# Shaping a minibinder for Centromere protein S

The surface of Centromere protein S covered by this binder is mostly helical, with aliphatic and aromatic side chains interspersed with polar ones. The binder has 66 residues and three helices.

Target sequence: MAEQEEYDNLAYVQRLNAAVHYSAGQICEELSQELDVTFSRQFIAVLSEATFKQCAVFATDLEHFAQHGKRSVINADDVKLLARRSAPLAKHIRDLSEQQNMENEAEREKRKSKKVKKSSKSAAVD

Starting binder: SKKKEKKIFVKLYVKALKEGLKLAYEYYKKKSKRAAQAFEILADAADSAPDEFKDFVKDLVEEIFN

Folding the sequences together gives this model.
């Protein structure tokens, strides 16, 4: 039922929260050694909460997509949808995909152009 | 000092959110292949586009402290 699914989702999210909090503490400890500073419990708690909330937003959206779309394979468009709340990140994903396509296309066109040039040169001579 | 604290928080949040995405991948990989794949792609994007990911984090920090 819908109530059971909501309850299970809350428990799952709570476990992620605990894991994120532990990770945030470890990351702070590492930088504490590097910078020779100490991070307060409040600082670590704010960092952990901010991290958890953002991951929870993504998890909720992805669970909705999985239920609604019934696709077994995720593509770059799905990731762009998740990142569209941040224009800079969404732009990067588009630019990276475009850069990769242009590099692949340029390599393909080099090979085609070299092949066509060679054929044209032979025909022109004859 | 507050500007310096924000800068340090942004640096830590970039690392924390990237790790959080990897943790979400681990939590979801037995539950939903689609969700796990998306978390992996987001984590990879954070690694491949550190400046853009940092800018995203900066926007989040401004909302938190505003």
């Amino acid at each position: 039922m819908a109530e059971q699914e909501e309850y299970d989702n809350l428990a799952y999210v709570q476990r992620l929260n605990a894991a994120v909090h532990y990770s945030a503490g470890q990351i702070c400890e590492e930088l504490s050694q590097e910078l020779d500073v100490t991070f307060s419990r409040q600082f670590i708690a704010v960092l952990s909460e901010a991290t958890f909330k953002q991951c929870a937003v993504f998890a909720t959206d992805l669970e909705h997509f999985a239920q609604h779309g019934k696709r077994s394979v995720i593509n770059a468009d799905d990731v762009k949808l998740l990142a569209r709340r941040s224009a800079p990140l969404a732009k990067h994903i588009r630019d990276l995909s475009e850069q990769q396509n242009m590099e692949n296309e340029a390599e393909r066109e080099k090979r085609k152009s070299k092949k066509v040039k060679k054929s044209s040169k032979s025909a022109a001579v004859d | 000092s507050k500007k310096k604290e924000k800068k340090i928080f942004v640096k830590l949040y970039v690392k924390a959110l990237k790790e959080g995405l990897k943790l979400a991948y681990e939590y979801y990989k037995k539950k939903s292949k689609r969700a796990a794949q998306a978390f992996e792609i987001l984590a990879d994007a954070a690694d491949s586009a550190p400046d853009e990911f940092k800018d995203f984090v900066k926007d989040l920090v401004e909302e938190i402290f505003n």

Structures and binding changes alike come from a computer model's assessment of each variant's interface, not from measurement. Each variant is compared with the parent, the best design so far, and its substitutions carry forward only if it becomes the new parent.

## K11N/Y27L

In the binder's first helix, Lys11 touches target Leu31, and Tyr27 meets target Tyr12, Arg15, Leu16 and Ala19. What do shorter side chains do?

Prediction: Computed binding holds steady. Asn11 has no lasting contact and Leu27 keeps only target Tyr12, so the lost contacts seem dispensable.

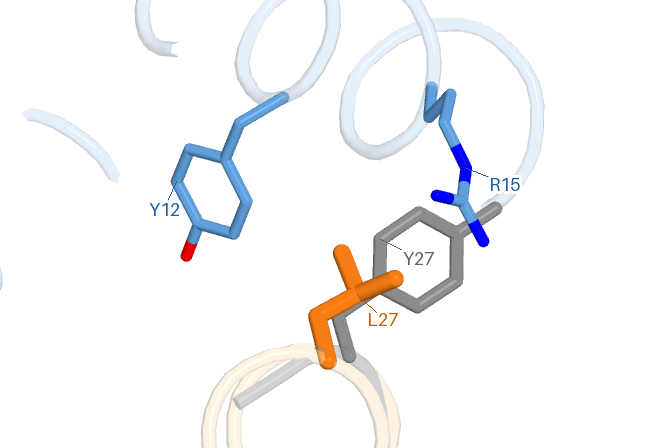
Y27L, with the old side chain gray, the new one orange, and target Tyr12 and Arg15 blue. Throughout, dashed lines are the polar contacts of just the one model drawn; only those that persist from model to model count as bonds in the text.

## K31R/S32T

In a binder loop, Lys31 rests on target Tyr12, while Ser32 has no regular partner. Do conservative substitutions matter here?

Prediction: Computed binding is about the same. Arg31 leaves target Tyr12 and Thr32 finds target Val73, perhaps an even trade.

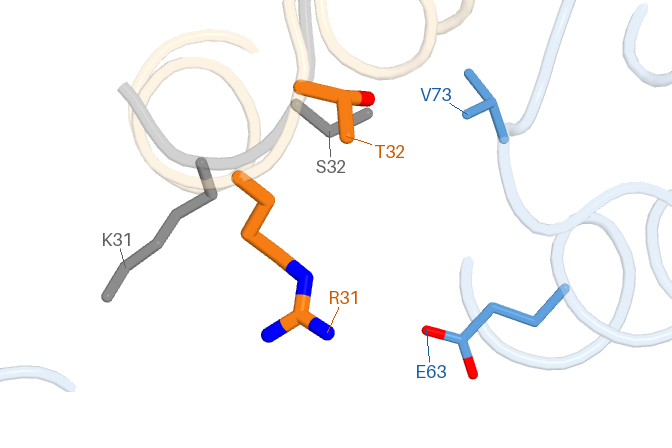
K31R/S32T with target Glu63 and Val73.

## L17F/L23R

Along the first helix, binder Leu17 touches target Gln54, and Leu23 covers target Ala19 and Val20. How do a ring and a charge fare?

Prediction: Computed binding goes down sharply. Phe17 adds target Thr51, Cys55 and Phe58, while Arg23 leaves target Val20 and hydrogen-bonds to target Ser23. Charge on a nonpolar patch may be costly, or the ring may crowd its site.

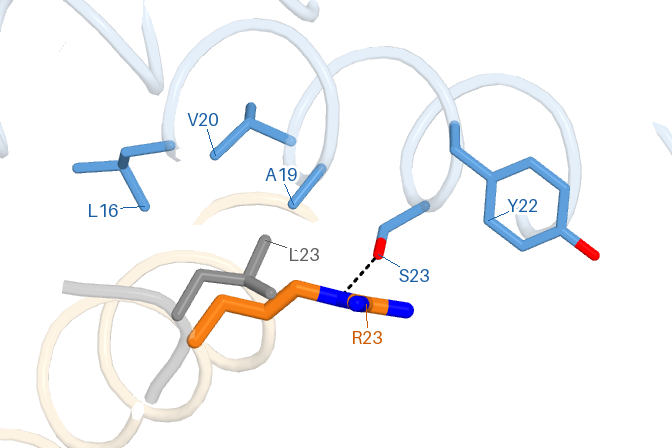
L23R with target Ala19, Val20 and Ser23.

## L21F/A24F/A35L

Binder Leu21 contacts target Phe58. Ala24 grazes target Leu16, and Ala35, in the second helix, grazes target Leu62. What happens when all three grow?

Prediction: Computed binding goes up, and this becomes the parent. Phe21 adds target Cys55, Phe24 nestles among target Leu16, Phe52, Cys55 and Ala56, and Leu35 reaches target Ala59, Leu62 and Glu63. Together they probably bury nonpolar surface that was poorly covered.

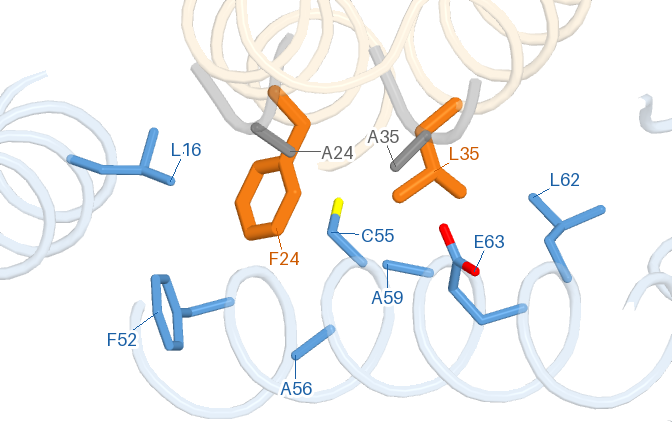
A24F/A35L with target Leu16, Phe52, Cys55, Ala59 and Leu62.

## L17D/A49K

Binder Leu17 now lies against target Thr51 and Gln54, and loop residue Ala49 against target His92. What follows if both become charged?

Prediction: Computed binding goes down. Lys49 keeps its partner, but Asp17 only skims the target, suggesting that a short carboxylate cannot replace leucine's packing.

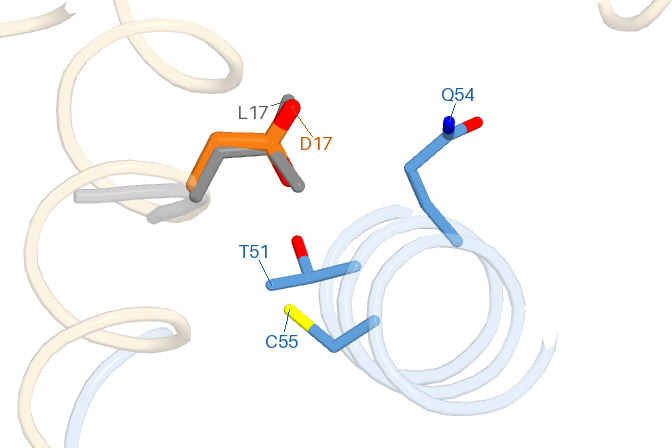
L17D with target Thr51, Gln54 and Cys55.

## Y27Q/A45Q/E52Y

Binder Tyr27 contacts target Tyr12, Val13 and Leu16. Ala45 brushes the target helix around His92, and Glu52, in the binder's third helix, meets target Pro88 and Leu89. What comes of altering every helix?

Prediction: Computed binding hardly moves, although the binder shifts position. Gln27 keeps target Tyr12 and Leu16, while Gln45 grazes target Ala76 and Lys80, and Tyr52 leans on that lysine. The new contacts may offset those lost at target His92.

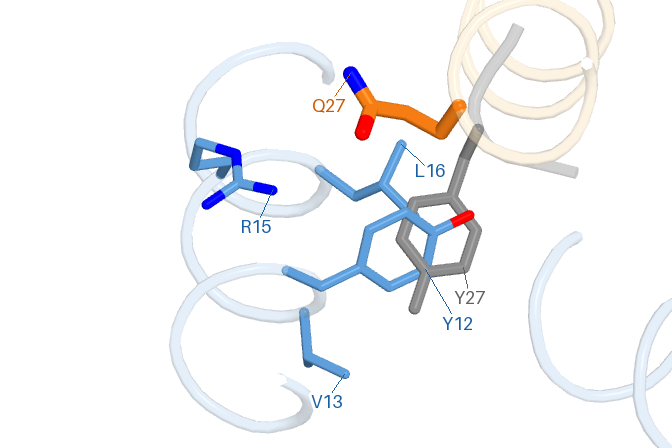
Y27Q with target Tyr12, Val13 and Leu16.

## I41R/E52V

Binder Ile41 sits against target Ile93 and Ser97, and Glu52 against target Pro88 and Leu89. Does adding one charge and removing another matter?

Prediction: Computed binding stays level. Arg41 only brushes target Ile74 and Val79, and Val52 has no stable partner, so neither original residue appears essential.

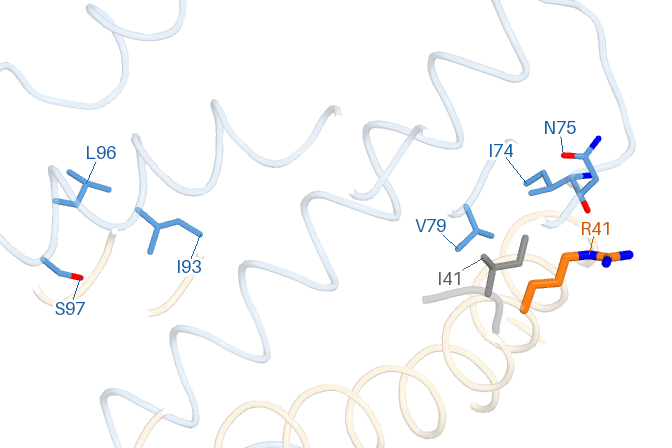
I41R with target Ile74, Val79, Ile93 and Ser97.

## R34H/F56W

Binder Arg34 skims target Ala66, Ser72 and Val73. In the third helix, Phe56 meets target Phe58, Ala83, Arg85, Ser86 and Leu89. How do histidine and tryptophan compare?

Prediction: The pair sends computed binding up and joins the parent. His34 settles on target loop residues Val73 and Ile74, while Trp56 trades target Arg85 for Leu82. The larger ring plausibly fills this mostly nonpolar site better, though either substitution could contribute.

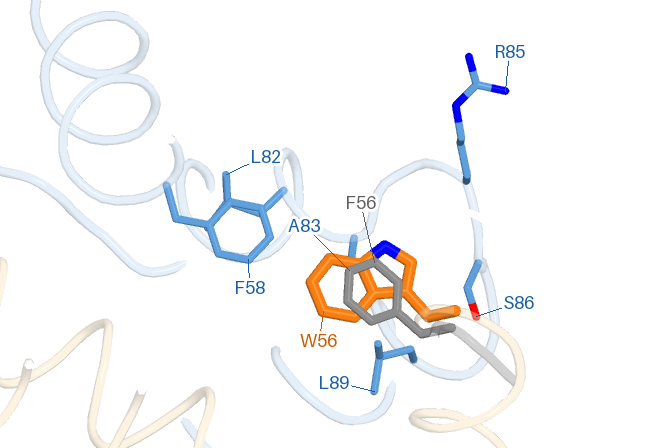
F56W with target Phe58, Leu82, Ala83, Ser86 and Leu89.

## F24A/H34R/L35A

Binder Phe24 occupies the site around target Phe52, His34 touches target Val73 and Ile74, and Leu35 spans target Ala59, Leu62, Glu63 and Ile74. What if all three revert?

Prediction: Computed binding goes down steeply. Ala24 and Arg34 make only glancing contacts, and Ala35 none that last. Lost packing is the likely cause, though the individual shares are unknown.

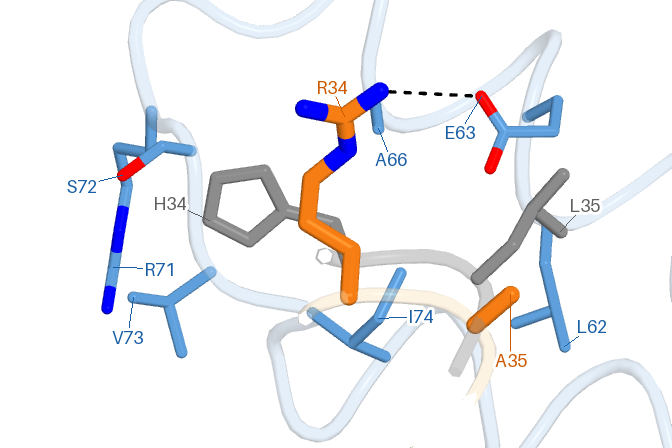
H34R/L35A with target Leu62, Glu63, Val73 and Ile74.

## Y13F/F24I/S48A

Binder Tyr13 hydrogen-bonds to the backbone of target Ala50, and Ser48 to target His92. Phe24 contacts target Leu16, Phe52, Cys55 and Ala56. What does removing two hydroxyls and a ring do?

Prediction: Little changes in computed binding. Both hydrogen bonds vanish, but Phe13 still covers target Leu47, Ala50 and Thr51, and Ile24 retains target Leu16 and Cys55. Nonpolar bulk seems sufficient at these two positions.

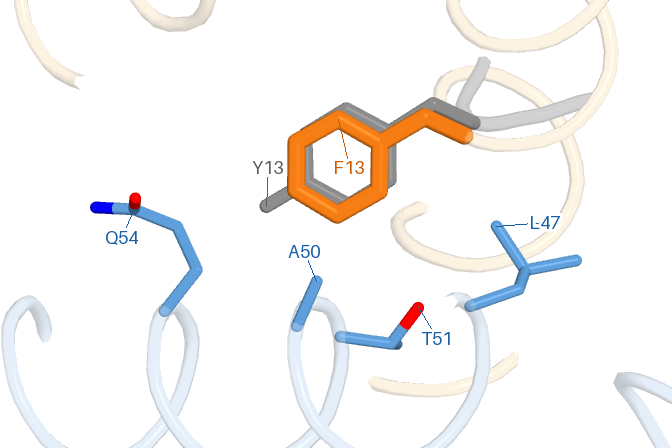
Y13F with target Leu47, Ala50, Thr51 and Gln54.

## I8L/W56F

Binder Ile8 touches target Phe39, while Trp56 lies among target Phe58, Leu82, Ala83, Ser86 and Leu89. How do an isomer and a smaller ring perform?

Prediction: They take computed binding down. Leu8 adds target Leu31, but Phe56 no longer reaches target Leu82, which may explain the drop.

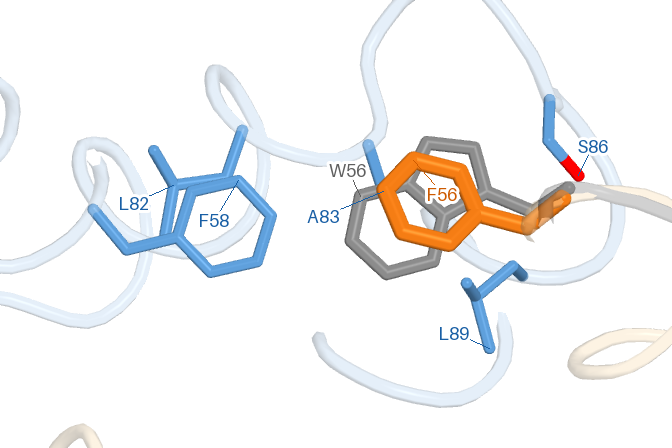
W56F with target Phe58, Leu82 and Leu89.

## W56F/L60I

Binder Trp56 bridges target Phe58 and Leu82, and Leu60, a turn away, touches target Gln54. What if phenylalanine comes with an isoleucine there?

Prediction: Computed binding goes down here too. Ile60 keeps its partner, whereas Phe56 holds only target Phe58 and Leu89, pointing again to the smaller ring.

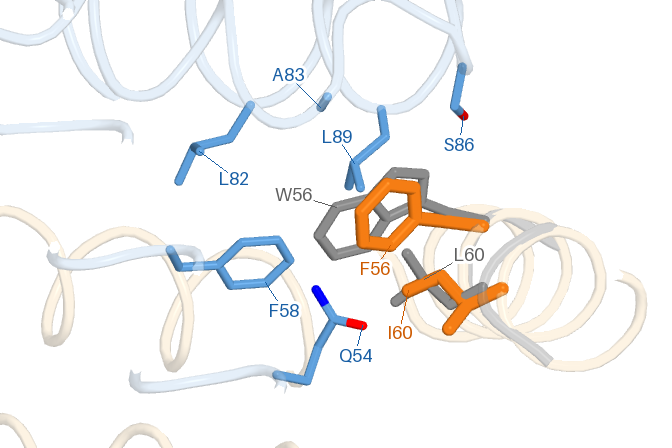
W56F/L60I with target Gln54, Phe58, Leu82 and Leu89.

## L12W/L35N/F53V

Binder Leu12 is surrounded by target Ile27, Cys28, Leu31, Phe39, Phe43 and Leu47. Leu35 covers the patch around target Leu62, and Phe53 grazes target Leu89. What does this mix of size and polarity changes bring?

Prediction: Computed binding goes far down. Trp12 loses both target phenylalanines, Asn35 keeps only target Ile74, and Val53 rests on target Leu89. Trp12 and Asn35 each hydrogen-bond to the target backbone, but apparently cannot repay the lost hydrophobic fit.

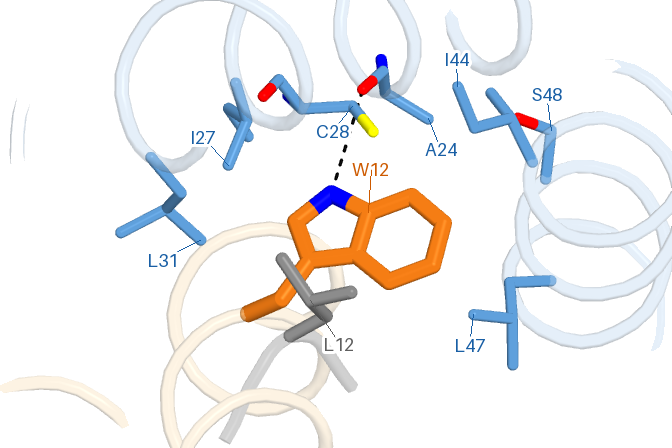
L12W with target Ala24, Ile27, Cys28, Leu31 and Leu47.

## A49G/W56F

Binder Ala49 touches target His92, and Trp56 fills the site beside target Leu82. How does a more flexible loop combine with phenylalanine?

Prediction: Computed binding moves down. The Gly49 backbone hydrogen-bonds to target His92, while Phe56 loses target Leu82 and Ala83. W56F never appears alone, but its repeated declines suggest that tryptophan matters.

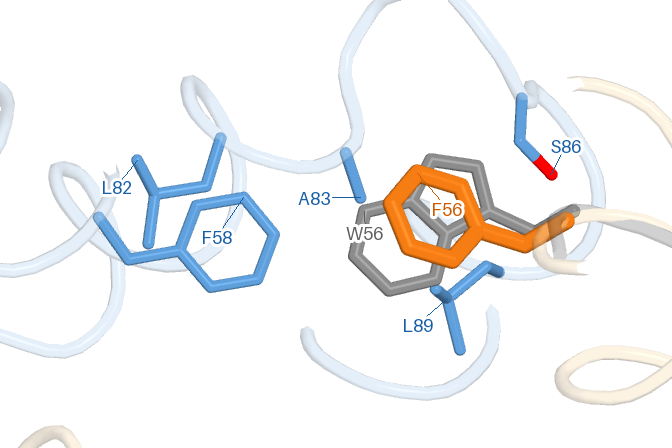
W56F with target Phe58, Leu82, Ala83 and Ser86.

## K11S/A38V

Binder Lys11 touches target Leu31 and forms a salt bridge with target Glu34. Ala38 lightly meets target Leu62, Ile74 and Val79. What if one shrinks and the other grows?

Prediction: Computed binding goes down. Ser11 loses both partners, and Val38 presses on target Leu62, Ile74 and Leu82 as binder His34 and Leu35 shed contacts. Since K11N is tolerated in an earlier parent, crowding by valine is plausible, though the salt bridge may also count.

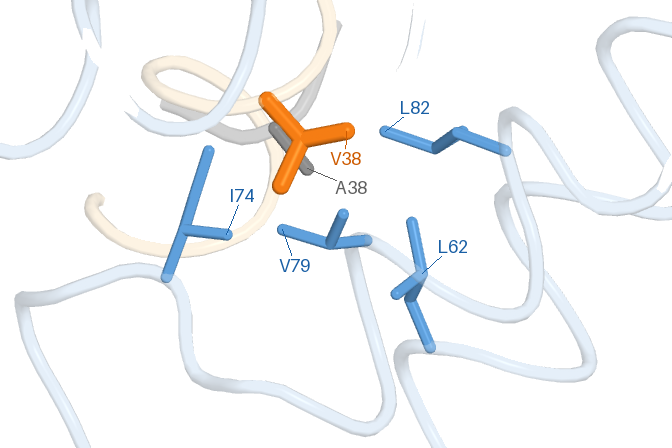
A38V with target Leu62, Ile74, Val79 and Leu82.

## H34I/L42K

In the binder's second helix, His34 rests on target Val73 and Ile74, and Leu42 on target Val79. How do isoleucine and lysine fare?

Prediction: With this pair, computed binding goes down. Ile34 only skims the target loop, and Lys42 meets target Phe58, which loses contact with binder Phe21 and Trp56. The charge may disrupt that aromatic cluster.

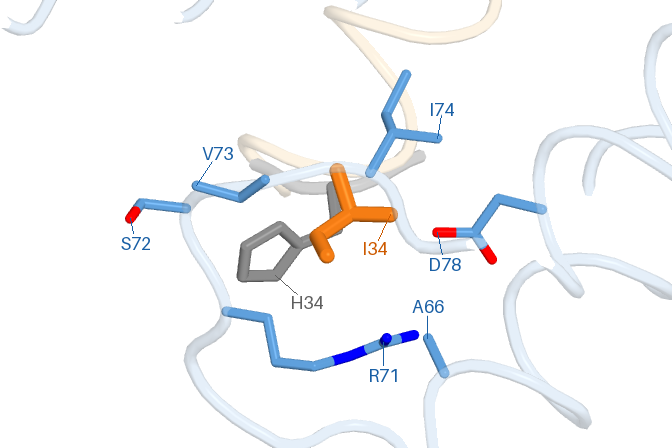
H34I with target Ala66, Arg71, Ser72, Val73 and Ile74.

## What the target wants

The best design carries L21F/A24F/R34H/A35L/F56W. Its computed binding is far above that of the start, and its interface is predicted with confidence.

Final binder: SKKKEKKIFVKLYVKALKEGFKLFYEYYKKKSKHLAQAFEILADAADSAPDEFKDWVKDLVEEIFN

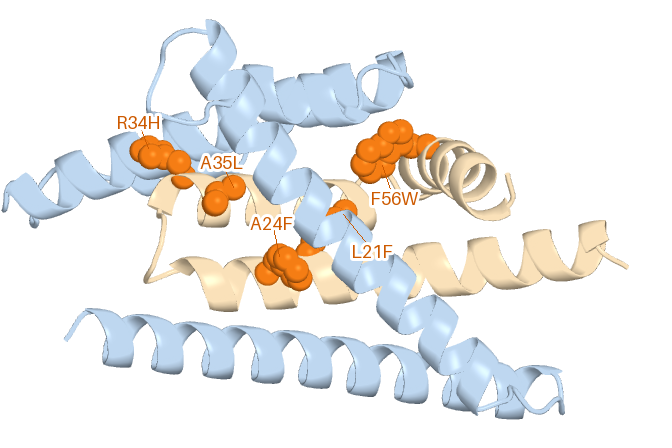
The final complex, with the target pale blue, the binder pale orange and the substituted side chains as orange spheres.

The predictions favor well-fitted nonpolar side chains over extra hydrogen bonds, though every variant combines substitutions, so single roles are inferred. On the binder's first helix, they favor leucines at 12, 17 and 23, phenylalanine at 21, and phenylalanine or isoleucine at 24. On the second, they favor His34 against the target loop, Leu35 beside target Leu62, a small residue at 38 and leucine at 42. On the third, they favor Trp56 reaching target Leu82.

Binder positions 27, 31, 32, 41, 45, 48 and 52 appear tolerant. The predictions argue against charge at 17, 23 or 42, extra bulk at 12 or 38, small or polar residues at 35, and a smaller ring at 56.